A surface crowded with charged side chains poses a particular problem for a binder, because every polar group it covers gives up water and needs a partner in return. The site considered here, on a four-helix bundle copper-binding protein from Bacillales, mixes arginines, lysines and carboxylates with a few nonpolar side chains, spread over helices and their connecting loops. The binder is an antibody Fv. All structures and outcomes here come from prediction rather than measurement, and real binding may differ.

Target sequence: MMFPRVHKIVQECGAMCEHMASHFLCMPDARSRIHQIQLLRDCATICETLSCYIARRSVFAKAAANLCAYICEVCGNECAKFADRESQMCSRMCLKCAQECRTFAA

Starting design: VH: QVQLVQSGAEVKKPGASVKVSCKASGYDFTDYNINWMRQAPGQGLEWMGWIFTNRGVTTYADKFQGRVTFTLDTSISTAYMELSRLRSDDTAVYYCARWSEDKSAAAYWGQGTLVTVSS VL: DVVMTQSPLSLPVTLGQPASISCRSSQSLLDSEGKAFLHWYLQKPGQSPQLLIYLVSNRASGVPDRFSGSGSGTDFTLKISRVEAEDVGVYYCMQNSGRYITFGQGTKLEIK

This is the structural model for those sequences.
Amino acid sequence: MMFPRVHKIVQECGAMCEHMASHFLCMPDARSRIHQIQLLRDCATICETLSCYIARRSVFAKAAANLCAYICEVCGNECAKFADRESQMCSRMCLKCAQECRTFAA
Amino acid sequence: QVQLVQSGAEVKKPGASVKVSCKASGYDFTDYNINWMRQAPGQGLEWMGWIFTNRGVTTYADKFQGRVTFTLDTSISTAYMELSRLRSDDTAVYYCARWSEDKSAAAYWGQGTLVTVSS
Amino acid sequence: DVVMTQSPLSLPVTLGQPASISCRSSQSLLDSEGKAFLHWYLQKPGQSPQLLIYLVSNRASGVPDRFSGSGSGTDFTLKISRVEAEDVGVYYCMQNSGRYITFGQGTKLEIK
Repeated sequence: MMFPRVHKIVQECGAMCEHMASHFLCMPDARSRIHQIQLLRDCATICETLSCYIARRSVFAKAAANLCAYICEVCGNECAKFADRESQMCSRMCLKCAQECRTFAA
Repeated sequence: QVQLVQSGAEVKKPGASVKVSCKASGYDFTDYNINWMRQAPGQGLEWMGWIFTNRGVTTYADKFQGRVTFTLDTSISTAYMELSRLRSDDTAVYYCARWSEDKSAAAYWGQGTLVTVSS
Repeated sequence: DVVMTQSPLSLPVTLGQPASISCRSSQSLLDSEGKAFLHWYLQKPGQSPQLLIYLVSNRASGVPDRFSGSGSGTDFTLKISRVEAEDVGVYYCMQNSGRYITFGQGTKLEIK
């Protein structure tokens, strides 16, 4: 079965956000990342939801994609504030996902 | 070849502001962060913060929060650092530096800009 | 913030002799893949800092083989096997494993 290109990108972004939220909770500087971690979890959740809506061809897929784009943009910008390589990688993934979601919703 | 060329030396009075420019060449300006550091005479390097050139998102070191502003003019591949309410202990050489992604470190530094704050 | 502590802060060395500089971090610099985000810079007199060693042990382009780096998640060492006159300057360790970037205090290497 073939899905739109955005489906794979959304799944990858969601998985990265979930992983990074879990990873950063174990870091010594977790307290300085609370806002980042909260956004990563929100981003992971909306990405999972959008993935399901795309797969079931939900009439709400485009609305969810608009929300996913907004959350991924906010999350990506928060990650860009952190010097570590993993935050920088996550920022690039989230911003890419946001753009793909906007394209899908158009 | 990556180059960062900074504006010339400045002399300022306490309470004034200074704006240092950093013109980048040899790469796609919006692909990499620009870091700002300073070094007071006889002192070590101090990181002031950075700007994500793609989105203009800034991070300021706590010491400079509220006094420093980083801005961009992407049309001329230039980053700016403005430091306000200058004090004599802000006398330093100010550096910009671009990240090298494959090294995960600042590998390209500007020549430095001396800012002298004196009555 | 991650505190980087260098020792010694002043390092007089005889030409041709080895030199060693230590850098300790207040917390682990490892990422999830086990890479430590610790780098070394040399600032020669009157010059901008230049990248010397990146990611603990990798020499930057043009850096002679007499420079080597090693370390763990919190303890790092820069070694110069035979000090030459051109090695004079201030050596800084730097970390970018967390929220902020921080430098060590610097180690001034001088020929005695």

Numbering runs sequentially along each chain and follows no antibody scheme. Binder residues are marked heavy or light, and all others belong to the target.

The first trial makes the edit light R99→W in CDR-L3. The arginine rests against F82, hydrogen-bonds to the backbone of target S32, and pairs its own backbone with that of A83. Predicted affinity falls steeply from that of the starting design. The variant cannot be placed reliably on the target, so it is only an inference that a rigid indole fits poorly where a flexible side chain lay.

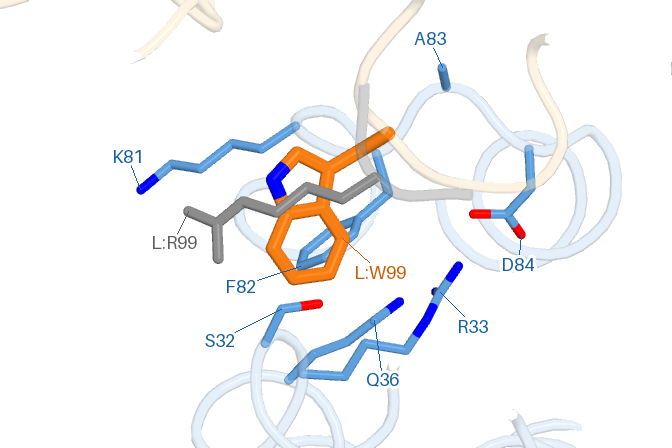
Light R99→W laid onto the earlier pose, with the old side chain gray, the new one orange, and target residues including S32, F82 and A83 blue. The close-ups each come from a single predicted structure, whose polar contacts are dashed; the text follows the consensus of the predictions, so the two can differ.

Heavy K103→P replaces a CDR-H3 lysine that has no lasting contact with the target. Computed binding goes up, and the variant becomes the running best. The proline finds no regular partner either, but heavy E101 now lies against R85, light S32 hydrogen-bonds to H19, and light N96 bonds to the A83 backbone. Proline restricts backbone rotation and may hold the loop in a shape that suits the wider interface.

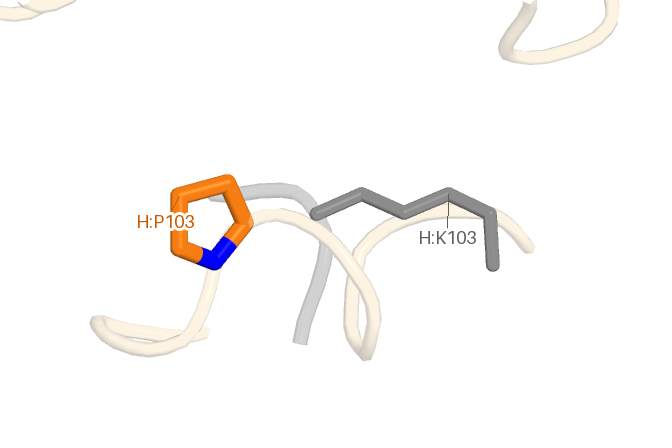
Heavy K103→P, with no target residue near enough to be drawn.

Light R99→P puts proline at the position that touches F82 and shares a backbone hydrogen bond with A83. The edit is predicted to be severely damaging, and no dependable bound arrangement emerges. Proline has no amide hydrogen to donate and little conformational freedom, either of which could upset the pairing of backbones.

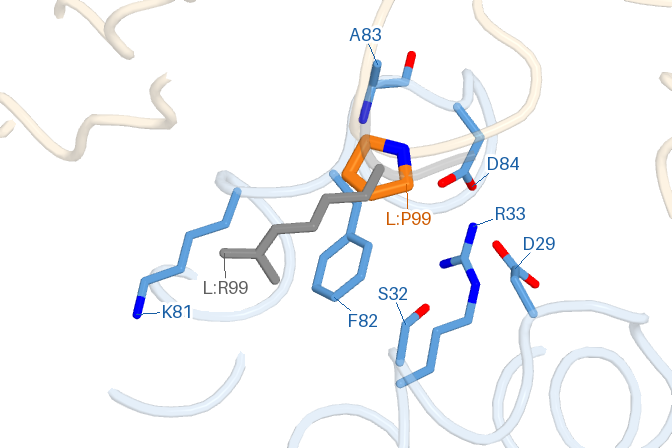
Light R99→P superimposed on the earlier pose, near target F82, A83 and D84.

In CDR-H2, heavy R55→S shortens a residue that forms a salt bridge with E73 and leans on L95, while sitting near the like charge of R102. The variant comes out behind the running best in the prediction. Serine hydrogen-bonds to N77, but that bond and any relief from repulsion apparently do not repay the lost ion pair and nonpolar contact.

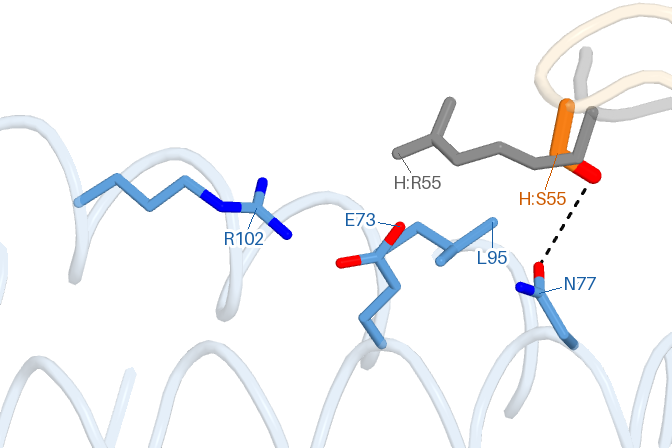
Heavy R55→S among target E73, N77, L95 and R102.

The next trial, heavy T58→D, alters a threonine that only grazes K81. This edit is expected to hurt. The aspartate makes no persistent contact, and light N96 loses both its hydrogen bond and its packing with A83. A nearby lysine does not guarantee a salt bridge, and the new charge may instead shift how the two chains meet the target.

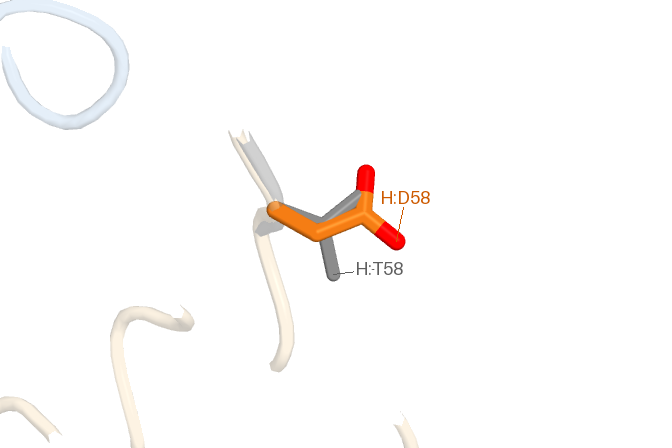
Heavy T58→D, with no target residue within drawing range.

Light F37→D, in CDR-L1, exchanges an aromatic ring lying against R85 for a short carboxylate. Predicted affinity rises, and the edit joins heavy P103 in the running best. The aspartate forms a salt bridge with R85, while the backbones of light N96 and light S97 gain hydrogen bonds to the D84 backbone and to R33, respectively. Charge pairing probably suits this arginine, and the smaller side chain may let CDR-L3 settle closer.

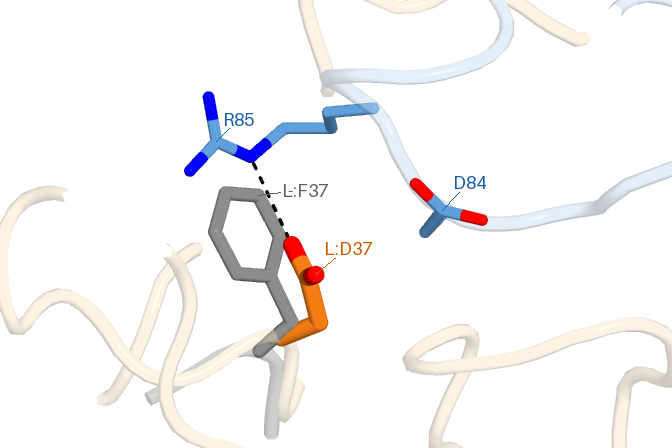
Light F37→D beside target D84 and R85.

Heavy R55→Y and light D37→E come together, replacing the salt-bridge partners of E73 and R85. Computed binding goes down. The tyrosine keeps the arginine's contact with L95 but offers E73 no charge. The glutamate touches R85 and hydrogen-bonds to its backbone without forming the ion pair, which suggests that reach matters as well as charge. Either edit could account for the decline.

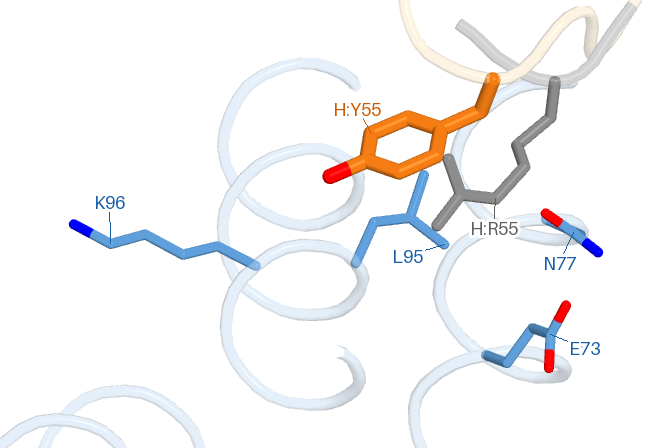
Heavy R55→Y with target E73, N77, L95 and K96.

Heavy T30→W places a large ring at a CDR-H1 position with no consistent target contact. The edit is predicted to be tolerated, with no clear gain, and is not carried forward. Its new hydrogen bond to R92 comes from the backbone, so the indole itself seems to contribute little.

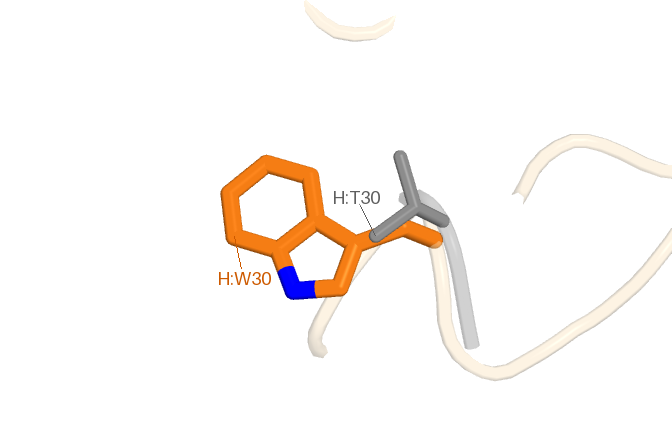
Heavy T30→W, with no target residue close enough to appear.

The following trial combines heavy N33→D with light S97→R. The asparagine hydrogen-bonds to Q88, and the serine's backbone bonds to target R33. In the prediction, the pair comes out far behind. The new contacts nonetheless look attractive: heavy D33 pairs with R92, while light R97 keeps the backbone bond, engages H23 and M27, and forms salt bridges with D84 and E86. However, the bond to Q88 is gone, and light N96 and light G98 both lose their hold on A83. The added ion pairs may be worth less than the close fit they disturb, though neither edit can be blamed alone.

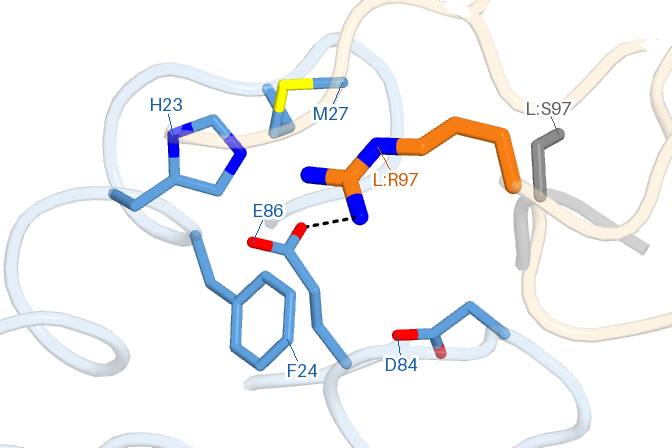
Light S97→R with target H23, M27, D84 and E86.

Light L30→V and light D37→Y change a leucine that brushes M27 and the aspartate paired with R85. Predicted affinity falls sharply. The valine remains at the edge of M27, and the tyrosine rests on R85 without a compensating charge. Light D31 also loses its salt bridge to R85, and the backbone bonds that arrived with light D37 disappear. This reversal points toward the aromatic ring as the cause, although the valine is not tested separately.

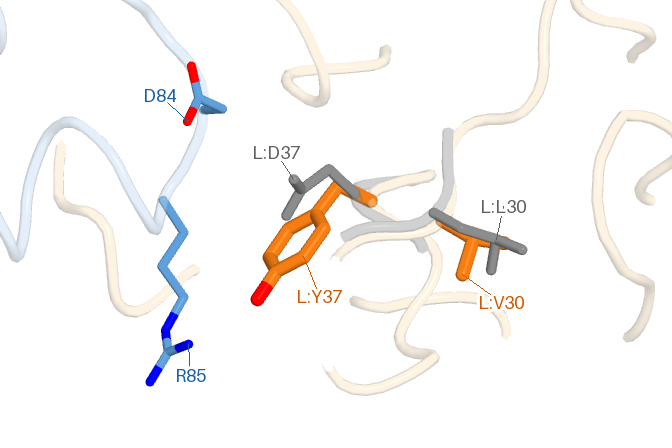
Light D37→Y and light L30→V, shown with target D84 and R85.

Heavy F52→T removes a ring that sits against A80 and L95. Computed binding is essentially unchanged, and the running best keeps its phenylalanine. Threonine scarcely reaches A80, but heavy R55 gains packing against E73, which may offset the lost contact.

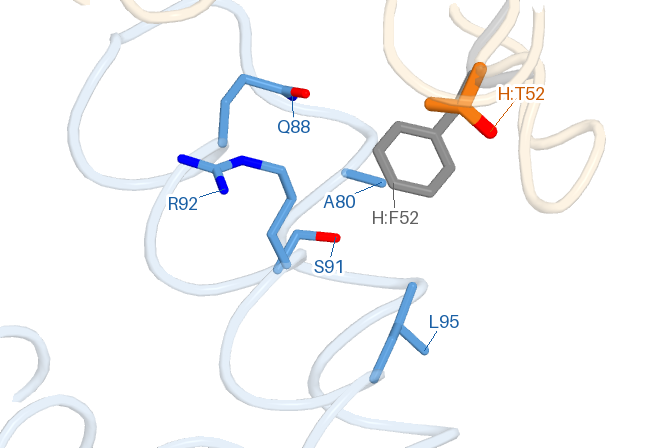
Heavy F52→T facing target A80, S91, R92 and L95.

With heavy Y32→I, an aliphatic side chain replaces a CDR-H1 tyrosine that has no settled partner on the target. The variant comes out about level in the prediction and is not retained. Isoleucine just skims R92, and heavy E101 loses its salt bridge to that residue, suggesting that this ion pair counts for little.

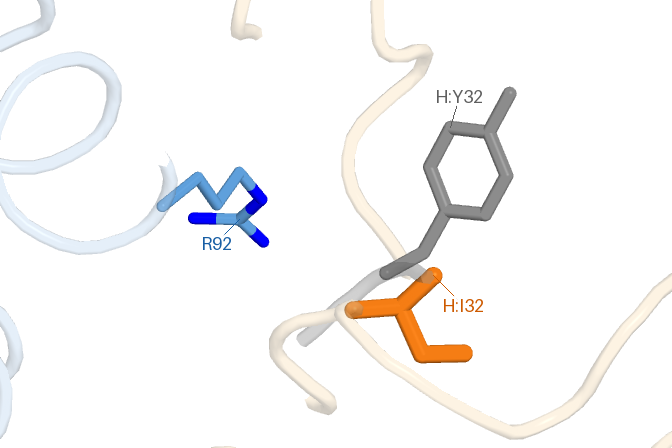
Heavy Y32→I next to target R92.

Heavy F52→D puts a charge in place of the ring that contacts A80 and L95. Predicted affinity holds roughly steady, so the running best stands. The aspartate makes only glancing contact with A80. Heavy R55 shifts toward G76 and N77, giving up its salt bridge with E73 but escaping the like charge of R102. This flexible neighbour may help the interface absorb the loss of the ring.

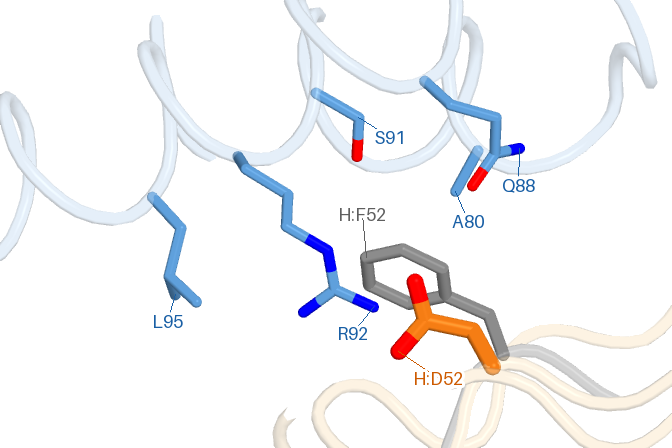
Heavy F52→D with target A80, Q88, R92 and L95.

Heavy W50→Y and heavy N54→W change CDR-H2 in two places. The original tryptophan lies against F82, A83 and Q88, whereas the asparagine hardly reaches L95. Together the edits are predicted to be advantageous, and both enter the running best. Heavy Y50 stays against A83 and hydrogen-bonds to Q88 and to the backbone from A80 through A83, while heavy W54 spreads over R92, L95 and Q99. Heavy E101 trades its salt bridge with R92 for added contacts with R85 and Q88, and light N96 loses its backbone bond to D84. Both a hydroxyl that satisfies exposed backbone and a ring that covers more helix are plausible sources of the gain, and the trial does not separate them.

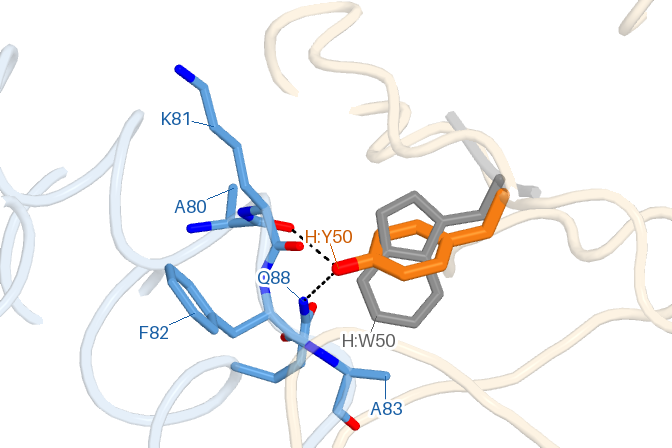
Heavy W50→Y with target A80, K81, F82, A83 and Q88.

Light G98→K accompanies light R99→W in CDR-L3. The glycine pairs its backbone with those of A83 and D84, and the arginine touches F82 and bonds to the A83 backbone. The combination is expected to hurt greatly. The tryptophan preserves the arginine's contacts here, but the lysine keeps only the bond to D84, and heavy E101, light D37 and light L55 each lose a contact with R85. A side chain in place of glycine may distort the loop, yet the tryptophan alone is already very damaging in the prediction, so the lysine's share is uncertain.

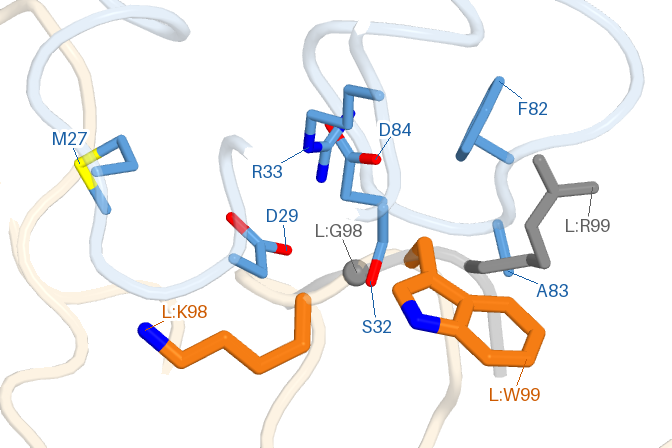
Light G98→K and light R99→W near target R33, F82, A83 and D84.

The best design overall carries heavy W50→Y, heavy N54→W, heavy K103→P and light F37→D, and its predicted affinity is far above that of the start.

Final design: VH: QVQLVQSGAEVKKPGASVKVSCKASGYDFTDYNINWMRQAPGQGLEWMGYIFTWRGVTTYADKFQGRVTFTLDTSISTAYMELSRLRSDDTAVYYCARWSEDPSAAAYWGQGTLVTVSS VL: DVVMTQSPLSLPVTLGQPASISCRSSQSLLDSEGKADLHWYLQKPGQSPQLLIYLVSNRASGVPDRFSGSGSGTDFTLKISRVEAEDVGVYYCMQNSGRYITFGQGTKLEIK

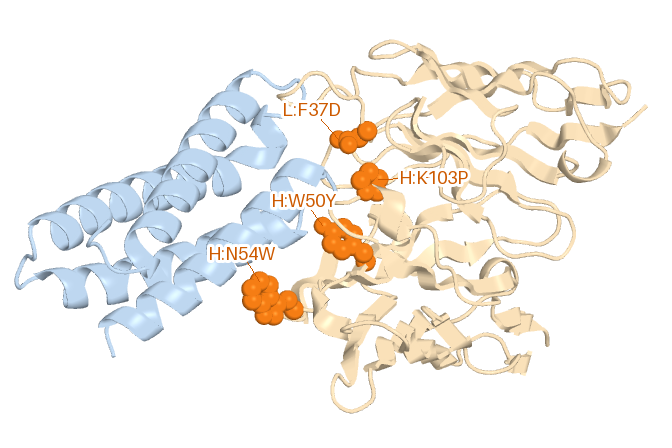
The whole final complex, with the target pale blue, the binder pale orange, and side chains that differ from the start as orange spheres.

Above all, the predictions favor a close fit to the target loop from F82 to D84 and to the adjoining R85. Light N96, G98 and R99 hydrogen-bond to that loop's backbone, and R85 is best served by a short acidic residue at light 37. In the final model that aspartate packs against the arginine, while light D31 supplies the salt bridge. On the heavy chain, the predictions favor proline at 103, arginine at 55 near E73, and the combination of a hydrogen-bonding tyrosine at 50 with a broad tryptophan at 54. Heavy positions 30, 32 and 52 tolerate the substitutions tried.

The changes to avoid are tryptophan or proline at light 99, serine at heavy 55, aspartate at heavy 58 and an aromatic ring at light 37. Paired edits also cast doubt on long basic side chains at light 97 and 98, and on aspartate at heavy 33. Extra salt bridges bring no predicted benefit here when they come at the cost of the backbone hydrogen bonds around A83.